# Antibody Fv variants against a Marinovum STAS/SEC14 domain-containing protein

Target, possibly one domain of the protein: MRYKFDVDHDRGLFLLRLDGRIGAQDMADLFQELAASPDRKPDQNVFCDLTGLERADLSFTQVMSLTRSRTGFYEQAKEVRVAILAPNDIGFGTARMYLALMQGFDGITADVFRDRAEAARFLAVAPETLRVP

Starting Fv: VH: EVKLQESGAELVKPGASVKLSCKASGYTFTNYLMDWVKQRPGQGLEWIGNIFPRIGYTNYNEKFKNKATLTVDTSSSTAYMQLSSLTSDDSAVYYCARIPVGGPRKKEEWSDFWGQGTSVTVSS VL: DIVMTQSQKFMSTSVGDRVSITCKASQNVIGAVSWYQQKPGKSPKPLIYWASNRQTGVPDRFTGSRSGTDFTLTISNVQSEDLADYFCEQEGDDPLTFGAGTKLELK

Here is the predicted structure of the unmutated complex.
């Protein structure tokens, strides 16, 4: 399984982990699954863990196209924080592309962190909360 | 009101260069990709490449990588495409198109918008 | 490069009819397909993005759908102003590529 997610309903937190080799189809499959999930809400804060990511095969075109497919969802966000944990350089560039695209959404503040404790502070939660089973 | 004003028609000699402009207004220039597309008479559309003005990131169709150069001037909200070493195969209409990549606030701001096109004719 | 094939170059129809224009991708494009309308001397008008989402201001008689690598633009209750060329485009991989177009004509 190249991705796994869960929702912490008590904290309004969507938790996502990407592992191994991730390409455009993996992300499209994820977004299709999330669109069908009643638990994913646009007002949830987001934690995305790239610690286990070994390779990101995503071009800017693919990141843009995938993000565009989600515009209606992102537009509904109000005061949402997105923290991406990228402890190493793998996936860091892809995360930076995603951040550049998110800057257009007024209700979203997104950033990339190398340290779990910093991501937790950004999301105003304890670090042990940032677990994707 | 969203507008893309493309530069006027060009008649140029083989081997020359031309720089086309696409001046944007009515929206936040840095929140959208600017695509460039070629259309020859009686033929389909060919994607040349795009630029994201917020960070200056460019992406080119390999076919055009040594033909076209994409730039922006964010202070004037203008995108540019320079075509070099022109041949008769470069005779076409060239479009700029605004593609949403951010979260526009109104539904109208979610749509693509295309310029009117610039005709380039390369004649010997 | 991903080839987008529109196998019908021309389609004849009558006002009030339902017509479907097809486009087949040579490989998976993750659903990232747009449809455009173009009239002579005019720039392309965006109709559909991501296979089925209508662009702002596009009448609801235009619908887009997908089955695997087959993409369809359906026009219900065709109007005389719908007579144009229709192109698909894939945005799922570099370079972005267009279909050759289908011209919709009155009988």
């Amino acid at each position: 399984m190249r991705y796994k997610f869960d929702v912490d309903h008590d904290r309004g937190l969507f938790l996502l982990r990407l592992d191994g080799r991730i390409g455009a189809q993996d992300m499209a499959d994820l977004f299709q699954e999330l669109a069908a999930s009643p638990d994913r809400k646009p007002d949830q804060n987001v934690f995305c863990d790239l610690t286990g990511l070994e390779r990101a095969d995503l071009s800017f075109t693919q990141v843009m196209s995938l993000t565009r497919s989600r515009t209606g969802f992102y537009e509904q966000a109000k005061e949402v924080r997105v923290a991406i944990l990228a402890p190493n350089d793998i996936g860091f560039g892809t995360a930076r592309m995603y951040l550049a695209l998110m800057q257009g959404f007024d209700g979203i503040t997104a950033d990339v962190f190398r340290d779990r404790a910093e991501a937790a502070r950004f999301l105003a939660v304890a670090p042990e909360t940032l677990r994707v089973p | 009101e969203v507008k893309l004003q493309e530069s006027g028609a060009e008649l140029v000699k083989p081997g020359a260069s031309v720089k086309l402009s696409c001046k944007a207004s009515g929206y936040t220039f840095t929140n959208y990709l600017m695509d460039w597309v070629k259309q020859r008479p009686g033929q389909g559309l060919e994607w040349i490449g795009n630029i994201f003005p917020r960070i200056g990131y460019t992406n080119y169709n390999e076919k055009f990588k040594n033909k076209a150069t994409l730039t922006v001037d964010t202070s004037s909200s203008t995108a540019y495409m320079q075509l070099s070493s022109l041949t008769s195969d470069d005779s076409a209409v060239y479009y700029c198109a605004r593609i949403p990549v951010g979260g526009p606030r109104k539904k109208e701001e979610w749509s693509d918008f295309w310029g009117q096109g610039t005709s380039v004719t390369v004649s010997s | 490069d991903i080839v987008m094939t529109q196998s019908q170059k021309f389609m004849s129809t009558s006002v009030g009819d339902r017509v479907s224009i097809t486009c087949k991708a040579s490989q998976n494009v993750i659903g990232a397909v747009s449809w455009y309308q173009q009239k002579p001397g005019k720039s392309p008008k965006p109709l559909i993005y991501w296979a089925s989402n209508r662009q702002t201001g596009v009448p609801d008689r235009f619908t887009g759908s997908r089955s695997g690598t087959d993409f369809t633009l359906t026009i219900s209750n065709v109007q005389s102003e719908d007579l144009a060329d229709y192109f698909c485009e894939q945005e799922g991989d570099d370079p972005l590529t267009f279909g050759a177009g289908t011209k919709l004509e009155l009988k």

The site was mostly helical. The heavy chain covered a hydrophobic patch of target residues Phe60, Met64, Ala100 and Leu101, while the light chain met the largely polar face around Gln62, Ser65 and Arg68 and reached across to Gln25.

Binder residues carry H: or L:, and unprefixed residues are the target's. Numbering is sequential along each chain. All structures and binding effects here were computed, and none was measured in a laboratory. Each variant was built on the best design so far, called the template.

## The rim and CDR-L3

Variant 1 combined H:Arg105His with L:Ile30Thr, and the predicted effect was negative. In CDR-H3, histidine offered Asp106 a hydrogen bond in place of arginine's salt bridge and packing. In CDR-L1, isoleucine had rested against Ala24, Gln25 and Leu66, whereas the smaller threonine only grazed the target. H:Phe52 also lost its packing with Ala100 and Leu101. Either change could have been responsible, and neither was kept.

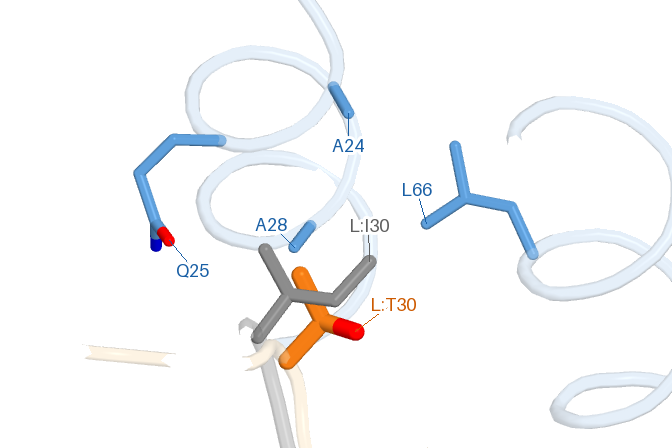
L:Ile30Thr beside Ala24, Gln25, Ala28 and Leu66, with the old side chain gray, the new one orange and target residues blue. In every panel, a dashed line is a polar contact in that particular model; the text counts only contacts that most of the models share.

Variant 2, H:Pro104Gly with L:Glu91Asn, was superior by the score and became the template. The CDR-H3 proline had hardly reached Glu75, but glycine, which is more flexible and has a backbone NH, made a backbone hydrogen bond to it. In CDR-L3, asparagine kept the backbone hydrogen bond to Ser65 and gave up the salt bridge to Arg68. H:Phe52 slipped off Ala100. The gain could not be assigned to either change alone.

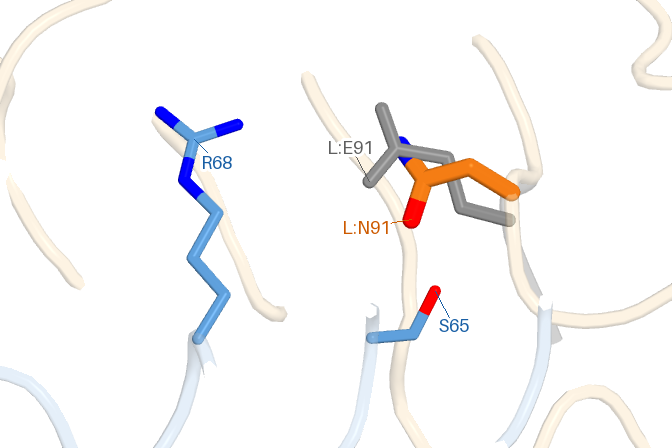
L:Glu91Asn with Ser65 and Arg68.

L:Gly92Leu, variant 3, was expected to help and was carried forward. Glycine's backbone hydrogen bond to Gln62 gave way to leucine packing against that residue, and neighboring L:Asp93 gained a hydrogen bond to it. This combined hold on Gln62 probably outweighed the packing lost between L:Ile30 and Leu66 and between L:Asp94 and Thr61.

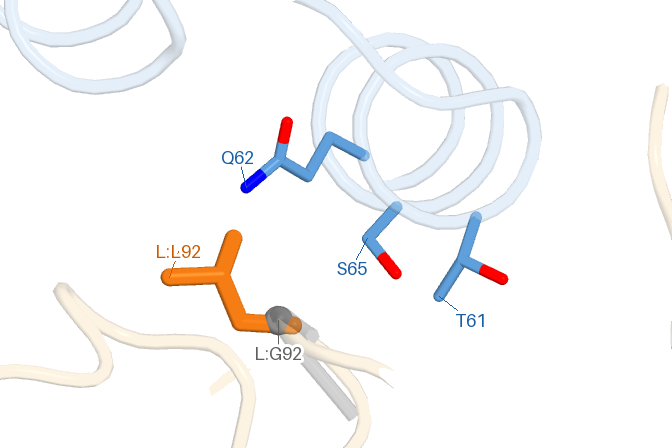
L:Gly92Leu near Thr61, Gln62 and Ser65.

Variant 4, L:Asp94Ser, left the prediction about level, so the template stood. Aspartate had hydrogen-bonded to Thr61, which serine merely brushed. New packing of H:Ile55 against Phe60 and a hydrogen bond from L:Asn91 to Ser65 may have compensated.

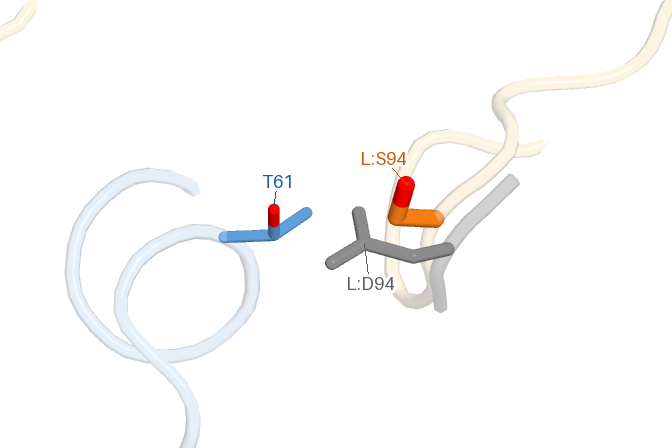
L:Asp94Ser next to Thr61.

## Around Phe60 and Gln62

Variant 5 paired H:Leu33Phe with H:Tyr57Asn and was far inferior by the score. In CDR-H1, phenylalanine kept leucine's contact with Phe60 and added Met64. In CDR-H2, asparagine scarcely reached Phe60, where the tyrosine ring had packed. Losing that ring seemed the likelier cause, although the changes were not separated. Both were dropped.

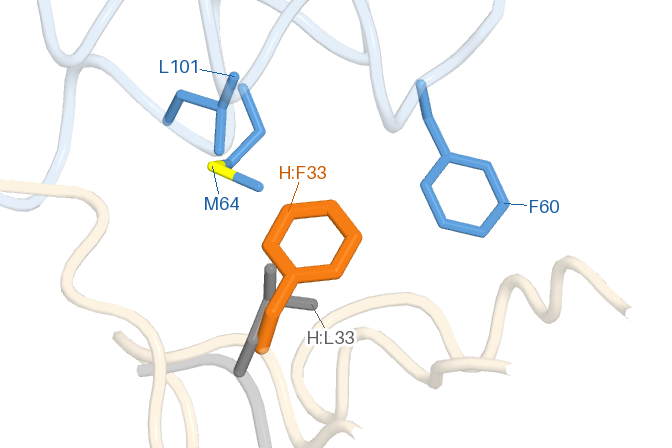
H:Leu33Phe among Phe60, Met64 and Leu101.

For variant 6, L:Asp93Ser, the predicted effect was negative. The shorter serine lost the hydrogen bond to Gln62 and made only glancing contact with it and Thr61. This suggested that the bond was useful, and aspartate stayed.

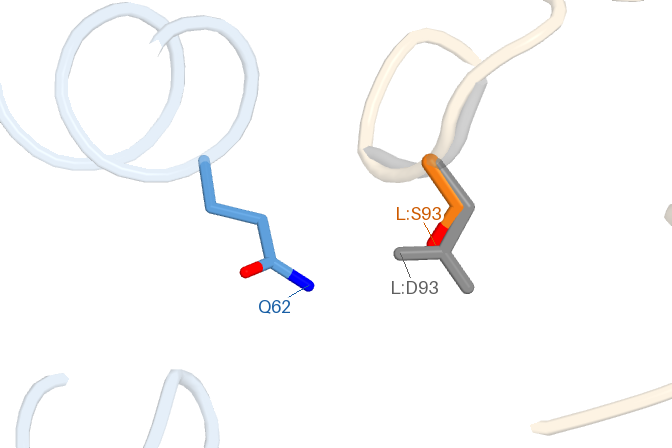
L:Asp93Ser beside Gln62.

## The CDR-H3 loop and its surroundings

Together, H:Tyr57Asp and H:Gly104Asp in variant 7 were expected to hurt and were not retained. H:Asp57 abandoned Phe60 and found no stable partner. H:Asp104, like the glycine before it, only skimmed the target's Gly104, but the backbone-to-backbone hydrogen bond between H:Gly103 and that target residue disappeared. Lost packing, a disturbed loop or both could explain the result.

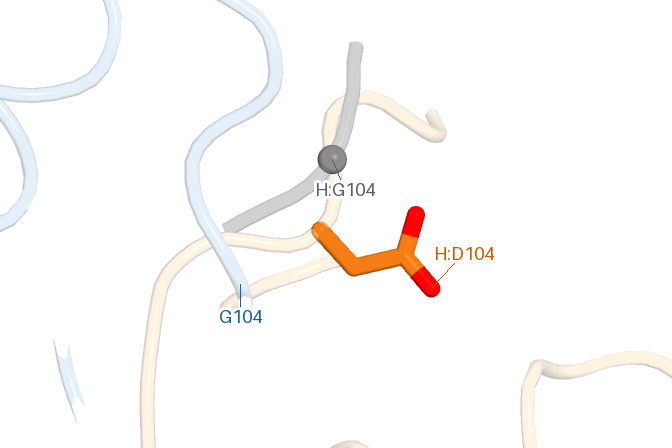
H:Gly104Asp opposite the target's Gly104.

Variant 8, H:Gly102Lys, had an essentially neutral predicted effect. Glycine had made only faint contacts, while the long lysine lay against Tyr74, Met102, Phe105 and Ile108. Hydrogen bonds formed from H:Arg54 to the Leu101 backbone and from L:Tyr49 to Thr71, but H:Gly103 again lost its backbone bond. That loss, or the cost of partly burying a charge, may have cancelled the gains. The template kept glycine.

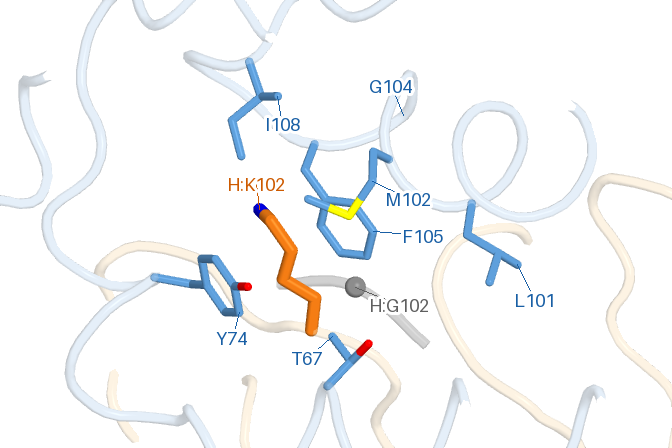
H:Gly102Lys with Thr67, Tyr74, Leu101, Met102, Gly104, Phe105 and Ile108 of the target.

## The hydrophobic patch

Variant 9, H:Leu33Arg, had a positive predicted effect and became the template. Leucine had leaned on Phe60, and arginine lay against Met64 instead. Meanwhile H:Ile55 picked up Phe60, and L:Asp94 regained its packing with Thr61. Arginine's long aliphatic stem can cover a hydrophobic surface while its charged tip stays solvated, which may have suited this spot.

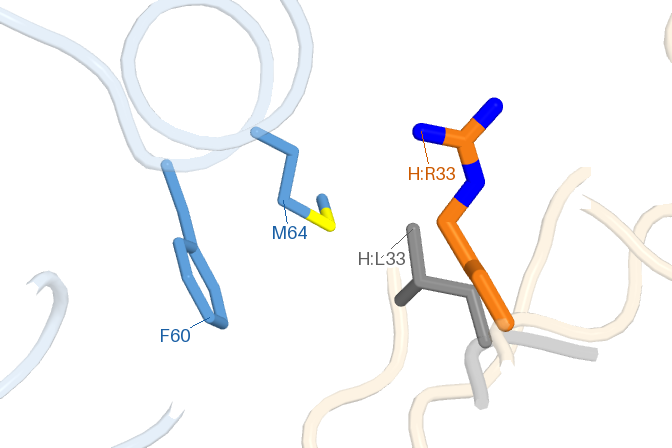
H:Leu33Arg near Phe60 and Met64.

H:Tyr57Arg, variant 10, was expected to hurt badly and was discarded. Arginine still packed against Phe60, yet H:Ile55 left Ala100, H:Asn59 lost its hydrogen bond to Thr61, and the salt bridge from H:Arg105 to Asp106 broke. Contact with Phe60 was apparently not enough, and the tyrosine may also have helped seat the surrounding loop.

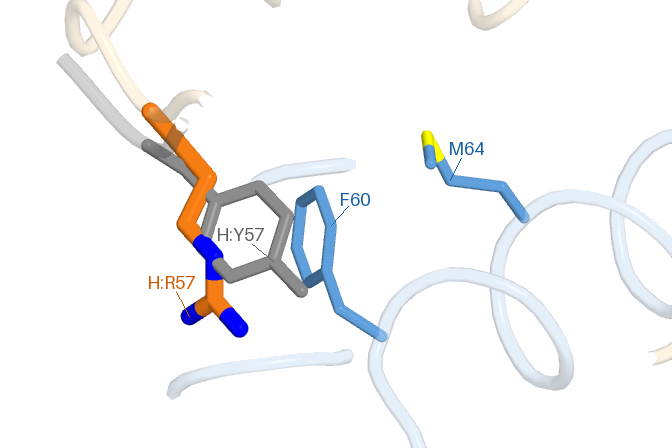
H:Tyr57Arg with Phe60 and Met64.

Variant 11 introduced H:Arg54Tyr and H:Tyr57Trp and was inferior by the score. H:Tyr54 rested on Ala100, replacing arginine's hydrogen bond to that backbone and its packing with Gln103. Tryptophan stayed on Phe60, but H:Ile55 lost Ala100, and Thr61 lost both the H:Asn59 hydrogen bond and the L:Asp94 packing. H:Arg105 gained packing with Asp106. The new rings perhaps fitted CDR-H2 poorly, and neither was adopted.

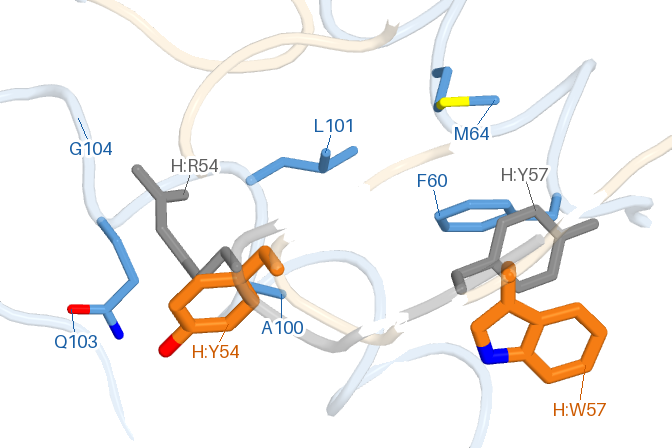
H:Arg54Tyr and H:Tyr57Trp over target residues Phe60, Met64, Ala100, Leu101, Gln103 and Gly104.

## CDR-L1 and the heavy-chain loops

In variant 12, L:Ala32Val was expected to hurt, so alanine remained. Both side chains were in only marginal contact with Ser65. L:Trp50 exchanged its packing against Ser65 for a hydrogen bond to that residue's backbone, and H:Phe52 gained Met64. These contacts did not clearly explain the decline.

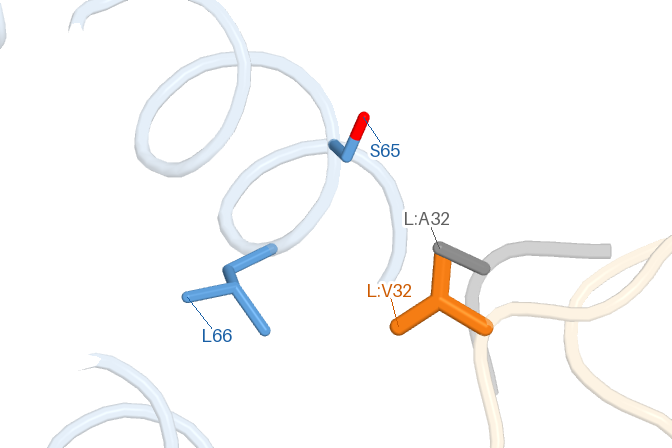
L:Ala32Val beside Ser65 and Leu66.

With H:Arg54Asn and H:Tyr57Ile, variant 13 had a strongly negative predicted effect. Asparagine gave up arginine's hold on Ala100 and Gln103, and isoleucine made no lasting contact with Phe60 or anything else on the target. H:Phe52 traded Leu101 for Met64, H:Ile55 lost Ala100 and H:Asn59 lost its bond to Thr61, although H:Arg105 added packing with Asp106. Shortening both side chains seemed to loosen much of CDR-H2, and the template was unchanged.

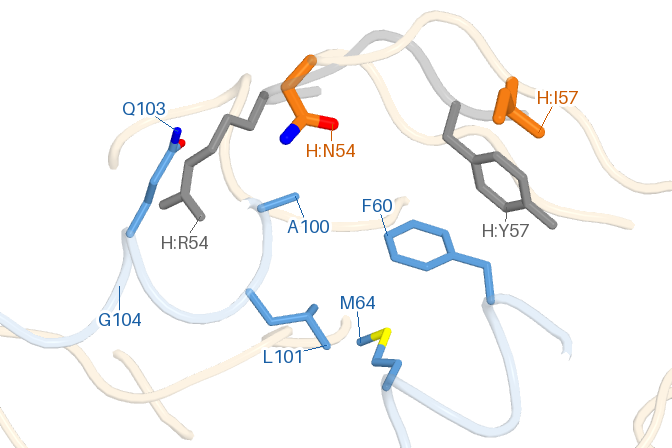
H:Arg54Asn and H:Tyr57Ile over target residues Phe60, Met64, Ala100, Leu101, Gln103 and Gly104.

Variant 14, H:Gly103Glu with L:Ile30Asp, was far inferior by the score and was set aside. In the template, H:Gly103 bonded to the backbone of the target's Gly104, and L:Ile30 covered Ala24, Gln25 and Ala28. The variant could not be placed reliably on the target, so its contacts were unknown. An acidic side chain may have been hard to accommodate at either position.

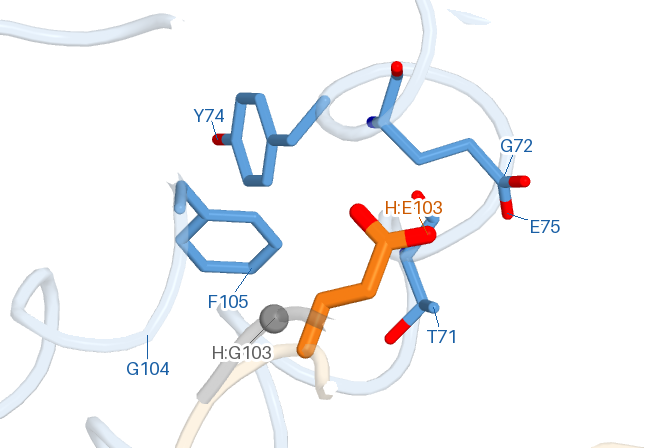
H:Gly103Glu with target residues Thr71, Gly72, Tyr74, Glu75, Gly104 and Phe105.

## The whole interface

The best design was variant 9, which carried H:Leu33Arg, H:Pro104Gly, L:Glu91Asn and L:Gly92Leu. It was far superior to the start by the score, and its interface was predicted with confidence.

Final Fv: VH: EVKLQESGAELVKPGASVKLSCKASGYTFTNYRMDWVKQRPGQGLEWIGNIFPRIGYTNYNEKFKNKATLTVDTSSSTAYMQLSSLTSDDSAVYYCARIPVGGGRKKEEWSDFWGQGTSVTVSS VL: DIVMTQSQKFMSTSVGDRVSITCKASQNVIGAVSWYQQKPGKSPKPLIYWASNRQTGVPDRFTGSRSGTDFTLTISNVQSEDLADYFCEQNLDDPLTFGAGTKLELK

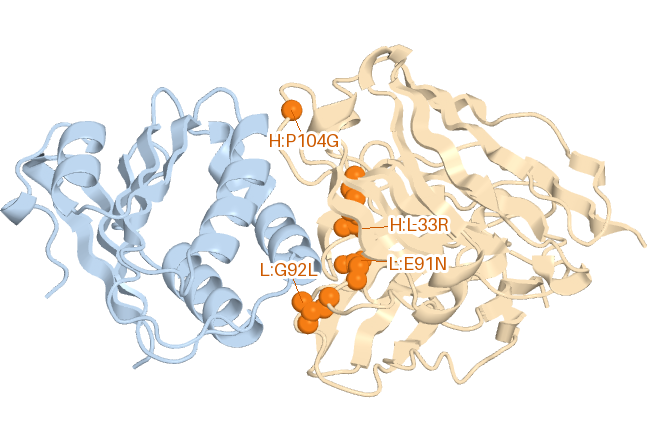
The final complex, with the target pale blue, the binder pale orange and side chains that differ from the start as orange spheres.

At the hydrophobic patch, the predictions favored aromatic and aliphatic cover from H:Phe52, H:Ile55, H:Val101 and especially H:Tyr57, with the long H:Arg33 on Met64 and H:Arg54 bonded to the Ala100 backbone. In CDR-H3, the favored design used glycines at H:103 and H:104 for backbone hydrogen bonds, and kept salt bridges from H:Arg105 to Asp106 and H:Asp112 to Arg68. H:Trp110 and L:Trp50 supplied broad packing but were never varied. On the light chain, the predictions favored holding Gln62 with both nonpolar L:Leu92 and hydrogen-bonding L:Asp93, and keeping L:32 small.

The predictions argued most consistently against replacing H:Tyr57. They also disfavored polar residues at L:30 and replacement of H:Arg54, H:Gly103 or H:Arg105, though only paired changes supported those cautions. Extra contacts alone, as at H:102, brought no expected improvement in binding.